User: The target is small ribosomal subunit protein bS6 from Limosilactobacillus fermentum. What site does this antibody Fv face?

Target sequence: METRKYEITYIIRPDIEESAKSELVARFDKILADNGATVVDSADWDTRRFAYQIGKYTEGTYHIVNVTADSDASLNEFDRLAKFSDDILRHMIVKRG

Starting Fv: VH: QVQLVQSGAEVKKPGASVKVSCKAFGYTFTDYDIHWVRQAPGQGLEWVGWIIPIKGLTNYAQKFQGRVTMTRDTSISTAYMELSRLRSDDTAVYYCAREEYIFQALGIWGQGTMVTVSS VL: DIQMTQSPSSVSASVGDRVTIACRASESIMDALNWYQQRPGKAPQLLIYAADDLQSGVPSRFSGSGSGTDFTLTINSLQPEDFATYYCQQYDLLPSTFGGGTKLEIK

Predicted complex (target, then binder):
Amino acid sequence: METRKYEITYIIRPDIEESAKSELVARFDKILADNGATVVDSADWDTRRFAYQIGKYTEGTYHIVNVTADSDASLNEFDRLAKFSDDILRHMIVKRG
Amino acid sequence: QVQLVQSGAEVKKPGASVKVSCKAFGYTFTDYDIHWVRQAPGQGLEWVGWIIPIKGLTNYAQKFQGRVTMTRDTSISTAYMELSRLRSDDTAVYYCAREEYIFQALGIWGQGTMVTVSS
Amino acid sequence: DIQMTQSPSSVSASVGDRVTIACRASESIMDALNWYQQRPGKAPQLLIYAADDLQSGVPSRFSGSGSGTDFTLTINSLQPEDFATYYCQQYDLLPSTFGGGTKLEIK
């Protein structure tokens, strides 16, 4: 079992209240940590206009989390719960550090 | 057995619309995203768009924005793609594909639906 | 949009040969690249995800490598069933884009 580095990018709807955004980020950082990942850093990158719409939105706030994990368990749980969130428009997980 | 089964071939005139269905079997439909990819005869693959079935959120390639609508009916585990104002260059096989839950890899593909647009 | 350029557009090879297929992204996509095989008349099938991870059920003669902008699919010891068209796909940025394909033909 090999520890791997992952970069997780998720896009938060632009009209979220700042406190709700902070709670969202903290919650998903905790989901990763509780399921076996080590969160290396978690930070907003930028608010960007999309080349293409995501639903009704033409822009969103990119949040980037770098993690290390020994298995896919944390990533699978992140993926599942991010899909249920009304505040996350899209997410991507890229392998490597 | 996990599979996606698409509706049958369609022949349409320019200016018409087509709605292709994609029924999921063997898994919980709302757990996985559905992508639509098309392939014109003798050509490569072209991404059309994507839908998250649990919340109905969609994203379309800019070239199709305004002409494509992706929907789903979770009660029958079925995704739909509707393309309007058809042109002859919309002639293609249209695939639905299931995204695996990480890495956005398209691991399960429907058999494809040939849509022919001719005058 | 991120442009994906595959080379060669076609290649002829014999059973037992080693073949490499290249895919180049117009900007860095890190490891966010998948490879697909499409046999004539069939839907594409996933071979490799995240640049170098082999999909379950895919023979070990297939391997992927690369990161950033330059990626390679390698087929060791070609089998008759490997004569198909191969596509790369990036998923780092929307819209997700495919390479133009590489057709592998029997010599």
């Amino acid at each position: 079992m090999e520890t791997r580095k992952y970069e997780i990018t998720y896009i938060i709807r632009p009209d979220i209240e700042e406190s709700a955004k902070s709670e969202l980020v903290a919650r998903f950082d905790k989901i990763l940590a509780d399921n076996g990942a080590t969160v290396v850093d978690s930070a907003d990158w930028d608010t960007r206009r999309f080349a293409y719409q995501i639903g009704k939105y033409t822009e969103g706030t990119y949040h980037i989390v770098n993690v290390t994990a020994d298995s896919d368990a944390s990533l699978n749980e992140f993926d599942r719960l991010a899909k249920f969130s009304d505040d996350i428009l899209r997410h991507m997980i890229v392998k490597r550090g | 057995q996990v599979q996606l089964v698409q509706s049958g071939a369609e022949v349409k005139k320019p200016g018409a619309s087509v709605k292709v269905s994609c029924k999921a079997f063997g898994y919980t439909f709302t757990d996985y995203d559905i992508h639509w990819v098309r392939q014109a005869p003798g050509q490569g693959l072209e991404w059309v768009g994507w839908i998250i079935p649990i919340k109905g959120l969609t994203n379309y390639a800019q070239k199709f924005q305004g002409r494509v609508t992706m929907t789903r009916d979770t009660s029958i585990s079925t995704a739909y793609m509707e393309l309007s104002r058809l042109r002859s260059d919309d002639t293609a096989v249209y695939y639905c594909a299931r995204e695996e839950y990480i890495f956005q890899a398209l691991g399960i593909w429907g058999q494809g639906t040939m849509v022919t647009v001719s005058s | 949009d991120i442009q994906m350029t595959q080379s060669p557009s076609s290649v002829s090879a014999s059973v037992g040969d080693r073949v490499t297929i290249a895919c180049r992204a117009s900007e860095s996509i890190m490891d966010a690249l998948n490879w697909y095989q499409q046999r004539p008349g069939k839907a594409p099938q996933l071979l490799i995800y995240a640049a170098d991870d082999l999909q379950s059920g895919v023979p070990s003669r297939f391997s992927g490598s690369g990161s950033g902008t330059d990626f390679t699919l390698t087929i060791n010891s070609l089998q008759p069933e490997d004569f198909a068209t191969y596509y790369c796909q990036q998923y780092d940025l929307l819209p997700s884009t495919f390479g133009g394909g590489t057709k592998l033909e029997i010599k």

Reply: The site spans a helix carrying Leu75 and Lys83, strands carrying Glu7 and Arg90 through Arg96, and a loop around Tyr52. All structures and outcomes here are computational predictions about the interface, not measurements. Numbering runs sequentially along each chain, and each mutant is compared with the parent sequence, the best design so far.

User: What does heavy-chain Phe103→Thr do?

Reply: Phe103, in CDR-H3, rests against target Tyr6 and Ile93. The replacement is a predicted loss, with no reliable pose. Threonine is probably too small to cover that hydrophobic patch.

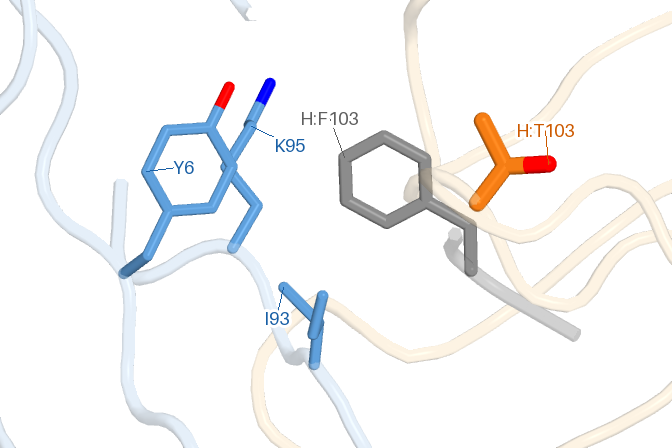
Heavy-chain Phe103→Thr near target Tyr6, Ile93 and Lys95, with the old side chain gray, the new one orange and target residues blue. Dashes in these pictures mark polar contacts in a single prediction; some don't hold up in repeat predictions, and the text doesn't count them.

User: And heavy-chain Tyr32→Glu + His35→Tyr + Lys55→Val + Gln104→Phe?

Reply: Lys55, in CDR-H2, hydrogen-bonds to the target backbone at Ala82, Lys83, Ser85 and Ile88; the others make little or no contact. This mutant is predicted to destabilize the complex, and its placement is uncertain. Valine cannot donate those bonds, a plausible but unisolated cause.

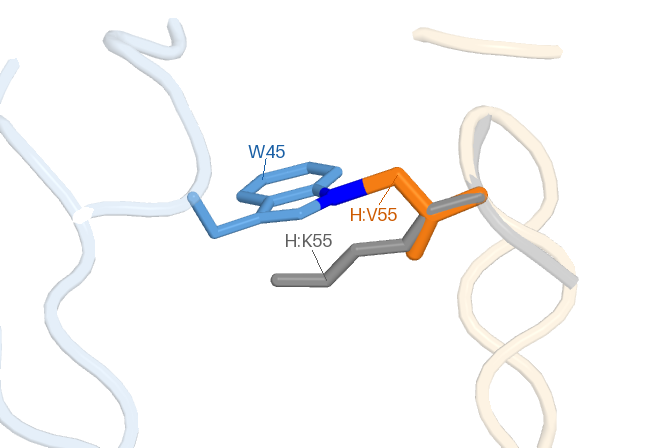
Heavy-chain Lys55→Val near target Trp45, with the old binder overlaid on the new pose.

User: What about heavy-chain Ile54→Leu + Thr58→Ala + Ile102→Val + light-chain Asp31→Lys?

Reply: Ile54 meets target Lys83 and Phe84, Thr58 pairs backbones with target Gly55, Ile102 covers target Leu75, Asp79 and Ile93, and Asp31 touches target Lys95. The result is a predicted loss without dependable contacts. Valine may underfill its patch, and lysine may repel target Lys95.

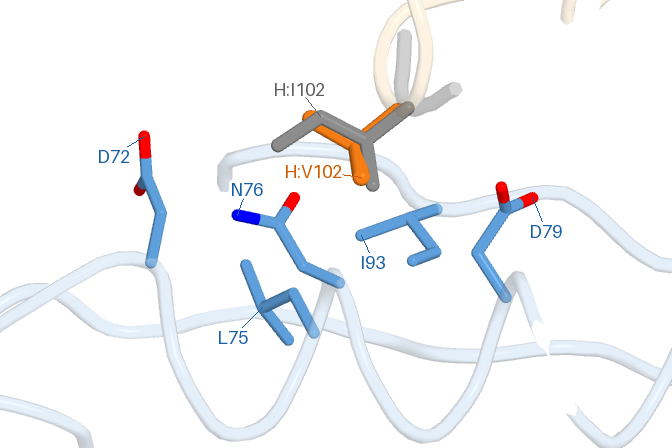
Heavy-chain Ile102→Val among target Leu75, Asp79 and Ile93.

User: What does heavy-chain Ile54→Leu do alone?

Reply: This CDR-H2 isoleucine lies against target Lys83 and Phe84. Leucine is predicted to destabilize the complex. It keeps the hydrophobic character but branches differently, and without a trustworthy pose the contacts cannot explain the loss.

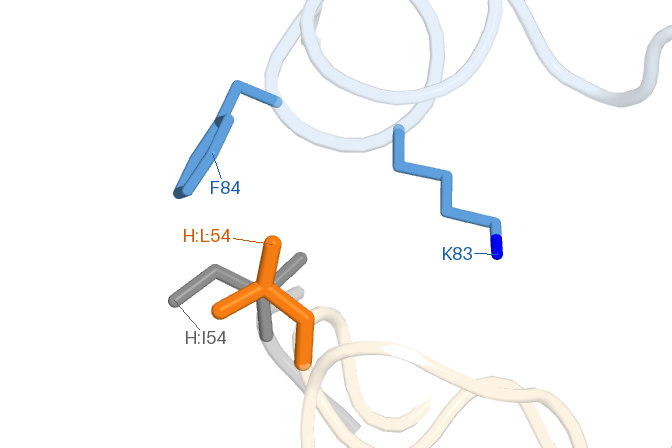
Heavy-chain Ile54→Leu beside target Lys83 and Phe84.

User: How about heavy-chain Trp50→Tyr + Ile54→Gln + Thr58→Leu + light-chain Asp53→Gln?

Reply: Trp50 leans on target Arg90, Ile54 on the helix and Thr58 on the loop, while Asp53 forms salt bridges with target Arg4 and Lys95. A loss is predicted, with the geometry unresolved. Neutralizing an acid that serves basic target residues could contribute.

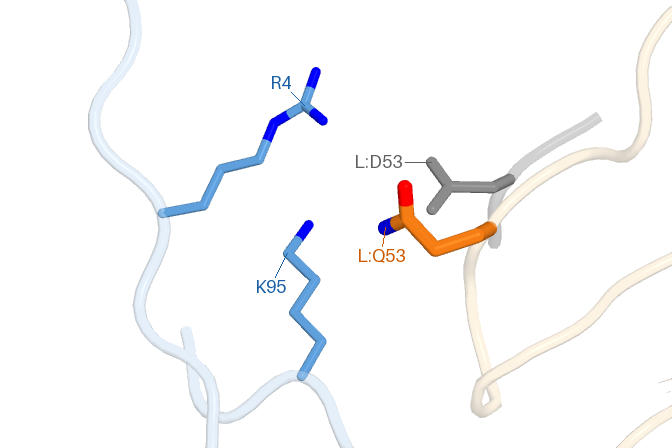
Light-chain Asp53→Gln near target Arg4 and Lys95.

User: And heavy-chain Gln104→Pro + light-chain Met30→Asp + Ala32→Asn + Tyr91→Leu?

Reply: Met30 and Ala32, in CDR-L1, contact target Val94; Gln104 and Tyr91 graze the strand around target Met92. The mutant is predicted to destabilize the complex and has no convincing pose. Proline may distort CDR-H3, or the polar replacements may cover target Val94 poorly.

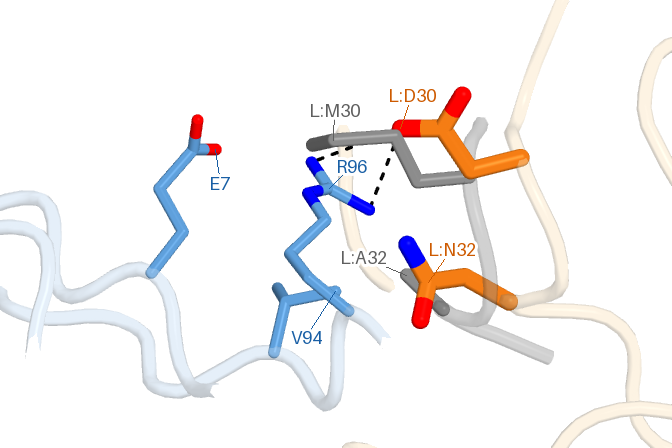
Light-chain Met30→Asp + Ala32→Asn near target Glu7, Val94 and Arg96.

User: What about light-chain Met30→His by itself?

Reply: Met30 lies on target Val94. Histidine brings a predicted loss, and its contacts are uncertain. A rigid ring may fit here less readily than a flexible chain.

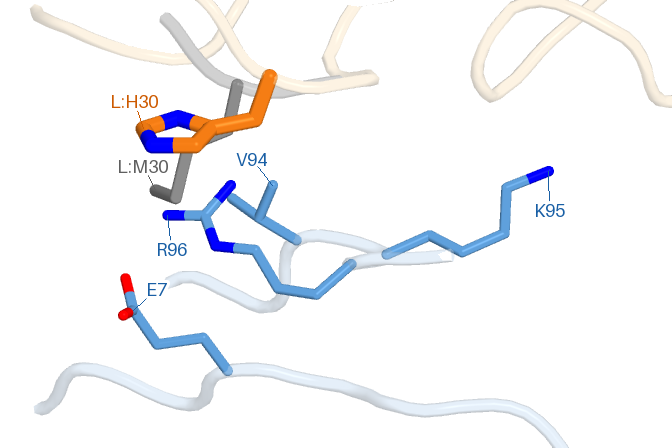
Light-chain Met30→His near target Glu7, Val94 and Arg96.

User: What happens with heavy-chain Ile54→Leu + Tyr101→Pro + Gln104→Asn + light-chain Asp31→Asn?

Reply: Ile54 touches the helix and Asp31 touches target Lys95, whereas Gln104 only brushes the strand and Tyr101 has no consistent partner. Predicted stability is about unchanged, so the parent sequence stays. Something may offset the leucine, but the pose is too uncertain to say what.

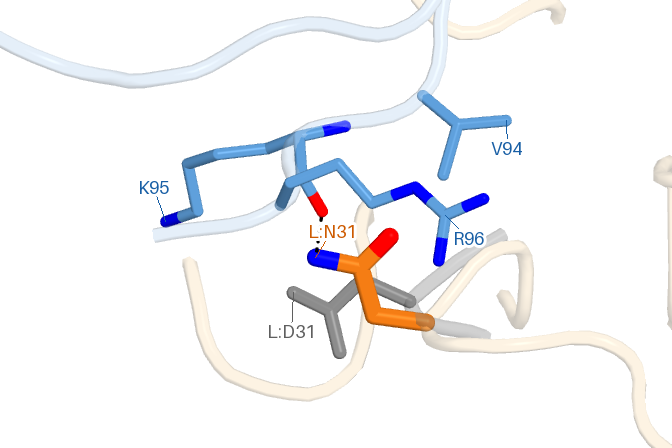
Light-chain Asp31→Asn beside target Val94, Lys95 and Arg96.

User: And heavy-chain Ile52→Tyr + Ile54→Asp + Leu57→Ile + Asn59→His?

Reply: All sit in CDR-H2. Ile52 skims target Lys83 and Leu89, Ile54 meets the helix, Leu57 contacts target Ile54 and Leu89, and Asn59 hydrogen-bonds to the backbone of target Gln53. This is a predicted loss, with no settled pose. Placing a charge against target Phe84 is one possible cost.

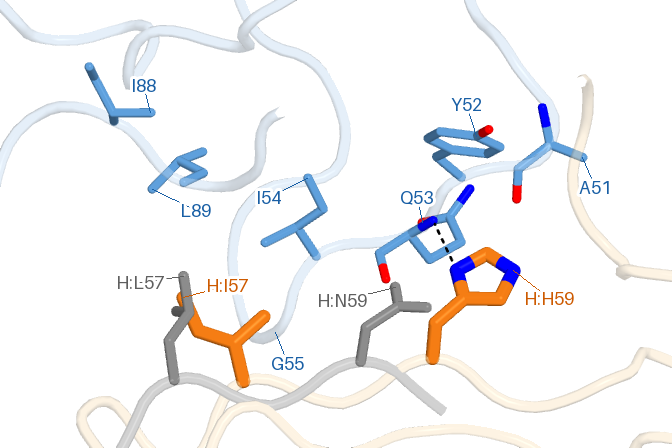
Heavy-chain Asn59→His + Leu57→Ile near target Tyr52, Gln53, Ile54 and Leu89.

User: How does heavy-chain Ile54→Leu + light-chain Met30→Gly + Tyr91→Leu + Leu94→Asp fare?

Reply: Leu94, in CDR-L3, rests on target Ile54 and Arg90; the others touch the helix and strand as before. The prediction is roughly neutral, and the parent sequence is kept. Asp94 forms a salt bridge with target Arg90 and Leu54 preserves the helix contacts, but heavy-chain Asp33 loses its bridge to target Lys83, and Gly30 hardly reaches the strand. These changes may cancel.

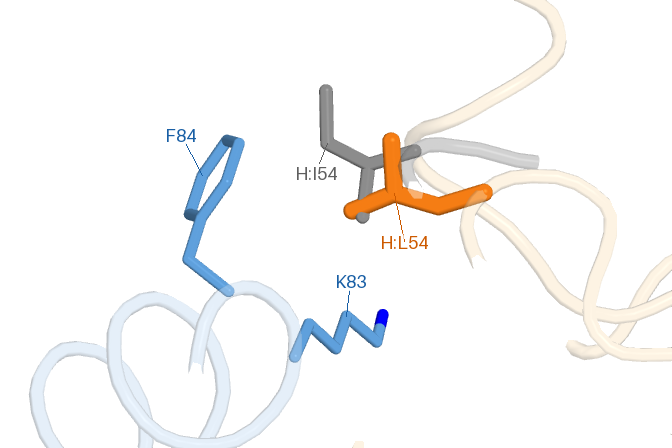
Heavy-chain Ile54→Leu with target Lys83 and Phe84.

User: What about heavy-chain Asn59→Leu?

Reply: Asn59 hydrogen-bonds to the backbone of target Gln53. The replacement is a predicted gain and enters the parent sequence. Leucine nestles against target Tyr52 and Ile54, although heavy-chain Gln62 and light-chain Asp1 and Pro95 lose contacts with that tyrosine. Covering the loop's hydrophobic side chains probably outweighs those losses.

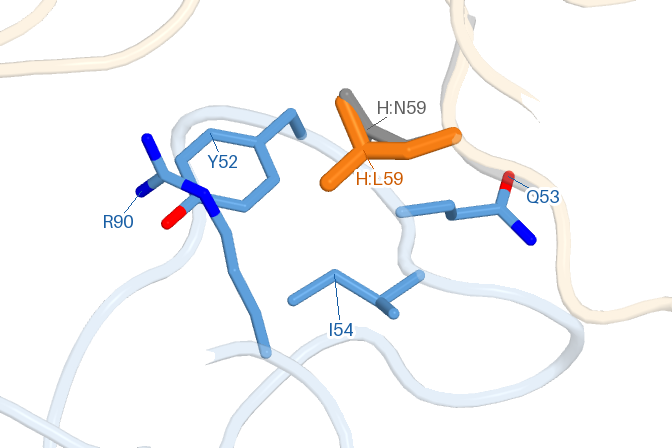
Heavy-chain Asn59→Leu near target Tyr52, Gln53 and Ile54.

User: And heavy-chain Asp33→Phe?

Reply: Asp33, in CDR-H1, forms a salt bridge with target Lys83. Little change is predicted, so the parent sequence stands. Phenylalanine lies along that lysine and heavy-chain Gln104 gains a hydrogen bond to target Arg90, while heavy-chain Trp50 and Gln65 let go of target Arg90 and Gln53, respectively. It looks like an even trade.

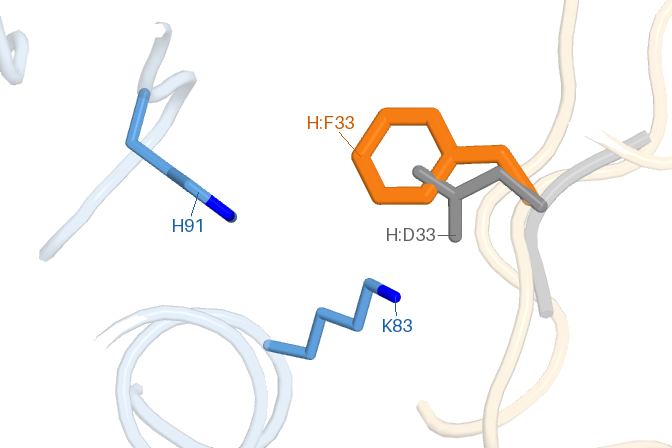
Heavy-chain Asp33→Phe near target Lys83 and His91.

User: What of heavy-chain Asp33→Phe + Ile102→Leu + light-chain Met30→Arg + Ala32→Asp?

Reply: Asp33 pairs with target Lys83, and Ile102 covers target Leu75, Asp79 and Ile93. Met30 now touches target Glu7, Val94 and Arg96, and Ala32 touches that same valine. The mutant is predicted to stabilize the complex and becomes the parent sequence.

The pose shifts. Arg30 forms a salt bridge with target Glu7, despite lying near positive target Arg96, which pairs with Asp32. Phe33 settles on target Arg90, which also gains a bridge to heavy-chain Glu99, and Leu102 contacts target Asp72, Leu75 and Ile93. Better charge matching is a likely reason, though no single replacement can take the credit.

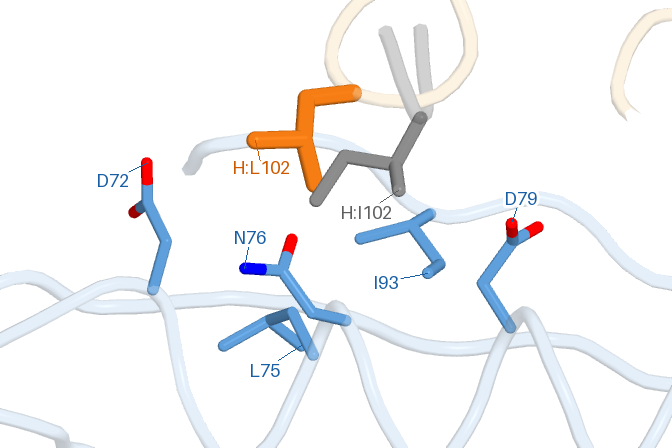
Heavy-chain Ile102→Leu among target Asp72, Leu75, Asp79 and Ile93.

User: What follows from heavy-chain Leu57→Asn + Thr58→Tyr + Tyr101→Asn + light-chain Asp32→Arg?

Reply: Leu57 covers target Ile54 and Leu89, Thr58 bonds to target Gly55, and Asp32 pairs with target Arg96. Tyr101 now hydrogen-bonds to target Asn76 and touches target Asp79 and Ile93. The predicted loss is large.

Asn57 bonds to the backbone of target Leu89, Tyr58 keeps the backbone pairing, and Asn101 touches only target Asp79. Arg32 reaches target Glu7 but sits near target Arg96. Repulsion there and lost hydrophobic cover at heavy-chain 57 may both matter.

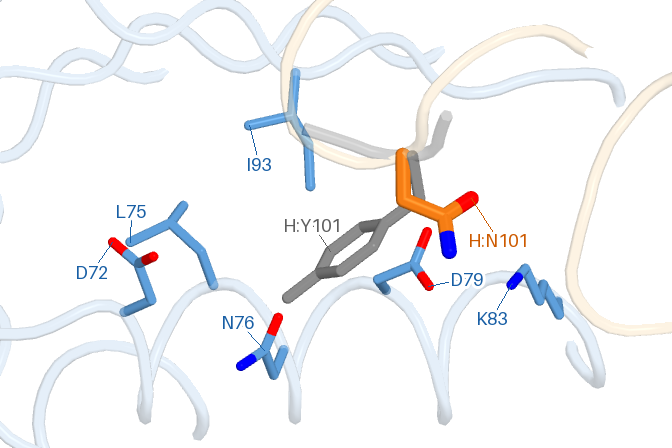
Heavy-chain Tyr101→Asn near target Asn76, Asp79 and Ile93.

User: And heavy-chain Leu59→Asn + Gln104→Tyr + light-chain Arg30→Met + Asp32→Ala?

Reply: Leu59 lies along target Tyr52 to Ile54, Gln104 bonds to target Arg90 and touches target Met92, and Arg30 and Asp32 bridge to target Glu7 and Arg96. This mutant is predicted to destabilize the complex greatly, leaving no credible pose. Removing the CDR-L1 charge pairs is a likely contributor, and tyrosine may crowd the strand.

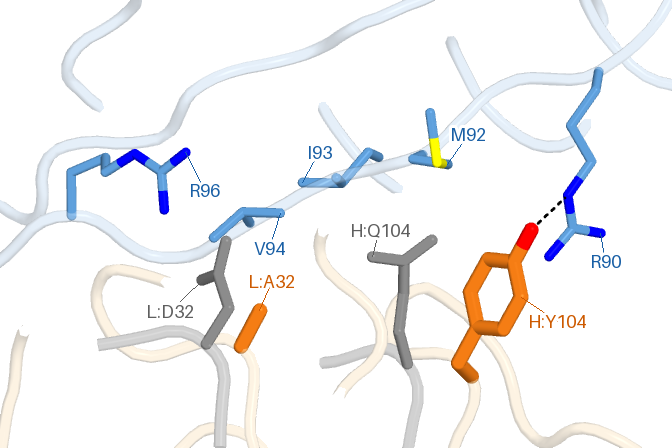
Heavy-chain Gln104→Tyr + light-chain Asp32→Ala near target Arg90, Met92, Val94 and Arg96.

User: How about heavy-chain Phe33→Asp + Leu59→Asn + light-chain Arg30→Gly + Tyr91→Ser?

Reply: Phe33 rests on target Arg90, Leu59 on the loop and Tyr91 on target Val94, while Arg30 pairs with target Glu7. A large loss is predicted, and the new contacts are unreliable. Shedding aromatic surface and a salt bridge together may leave the strands poorly held.

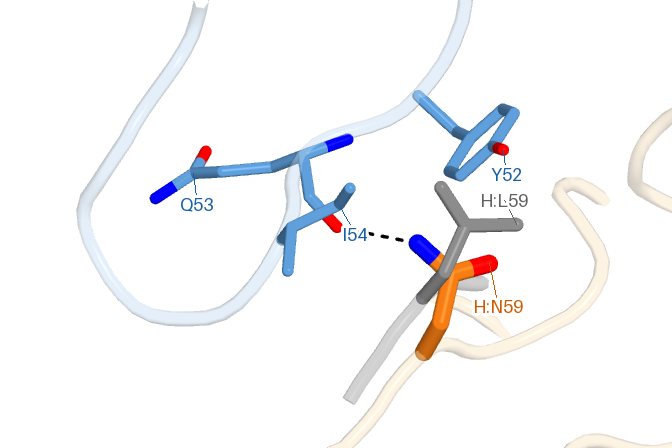
Heavy-chain Leu59→Asn beside target Tyr52, Gln53 and Ile54.

User: What about heavy-chain Leu59→Asn + Tyr101→Pro + light-chain Asp31→Asn + Pro95→Ser?

Reply: Leu59 lines the loop, Tyr101 bonds to target Asn76, Asp31 now forms a salt bridge with target Arg96, and Pro95 has no lasting contact. This is a predicted gain, and the mutant becomes the parent sequence.

Asn31 hydrogen-bonds to target Arg96 and the backbone of target Lys95. Asn59 touches target Tyr52, while Pro101 and Ser95 merely graze the target. Elsewhere, heavy-chain Phe33 reaches target His91, but heavy-chain Thr58 and Gln104 lose their hydrogen bonds. The Asn31 bonds or a stiffer CDR-H3 may help, though the contacts do not settle the cause.

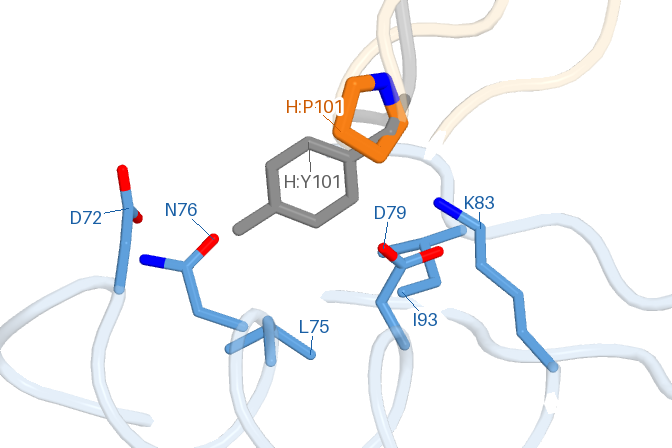
Heavy-chain Tyr101→Pro near target Asn76, Asp79, Lys83 and Ile93.

User: Which design is best overall?

Reply: That last mutant, a large predicted gain over the start, with an interface modelled at moderate confidence. It carries heavy-chain Asp33→Phe + Tyr101→Pro + Ile102→Leu + light-chain Met30→Arg + Asp31→Asn + Ala32→Asp + Pro95→Ser, with heavy-chain 59 back to asparagine.

Final Fv: VH: QVQLVQSGAEVKKPGASVKVSCKAFGYTFTDYFIHWVRQAPGQGLEWVGWIIPIKGLTNYAQKFQGRVTMTRDTSISTAYMELSRLRSDDTAVYYCAREEPLFQALGIWGQGTMVTVSS VL: DIQMTQSPSSVSASVGDRVTIACRASESIRNDLNWYQQRPGKAPQLLIYAADDLQSGVPSRFSGSGSGTDFTLTINSLQPEDFATYYCQQYDLLSSTFGGGTKLEIK

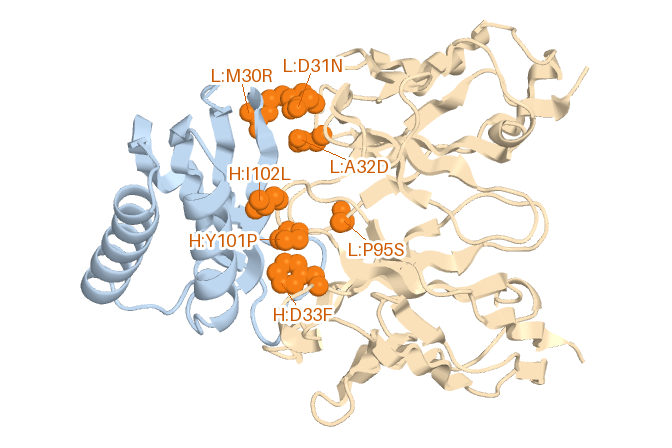
The final complex, with the target pale blue, the binder pale orange and side chains that differ from the start as orange spheres.

User: So what does this target want from a binder?

Reply: The predictions favor matched charges and hydrogen bonds along the strands: light-chain Arg30 for target Glu7, light-chain Asn31 and Asp32 for target Arg96, light-chain Asp53 for target Lys95, and heavy-chain Glu99 for target Arg90. Heavy-chain Lys55 supplies a donor to the target backbone at the helix end.

They also favor hydrophobic cover. Aromatic heavy-chain Phe33 and Trp50 lie against target Arg90, while aliphatic heavy-chain Ile54, Leu57 and Leu102 meet target Phe84, Leu89 and Leu75, respectively. Light-chain Leu93 and Leu94 cover the surface around target Ile11. Heavy-chain 59 prefers leucine as a lone replacement, yet accepts asparagine in the best design.

The predictions disfavor threonine at heavy-chain 103, histidine at light-chain 30 and a lone leucine replacement at heavy-chain 54. Less certainly, because the replacements come in groups, they argue against removing heavy-chain Lys55, stripping the CDR-L1 salt bridges, or putting positive charge at light-chain 31 or 32, near target Lys95 and Arg96.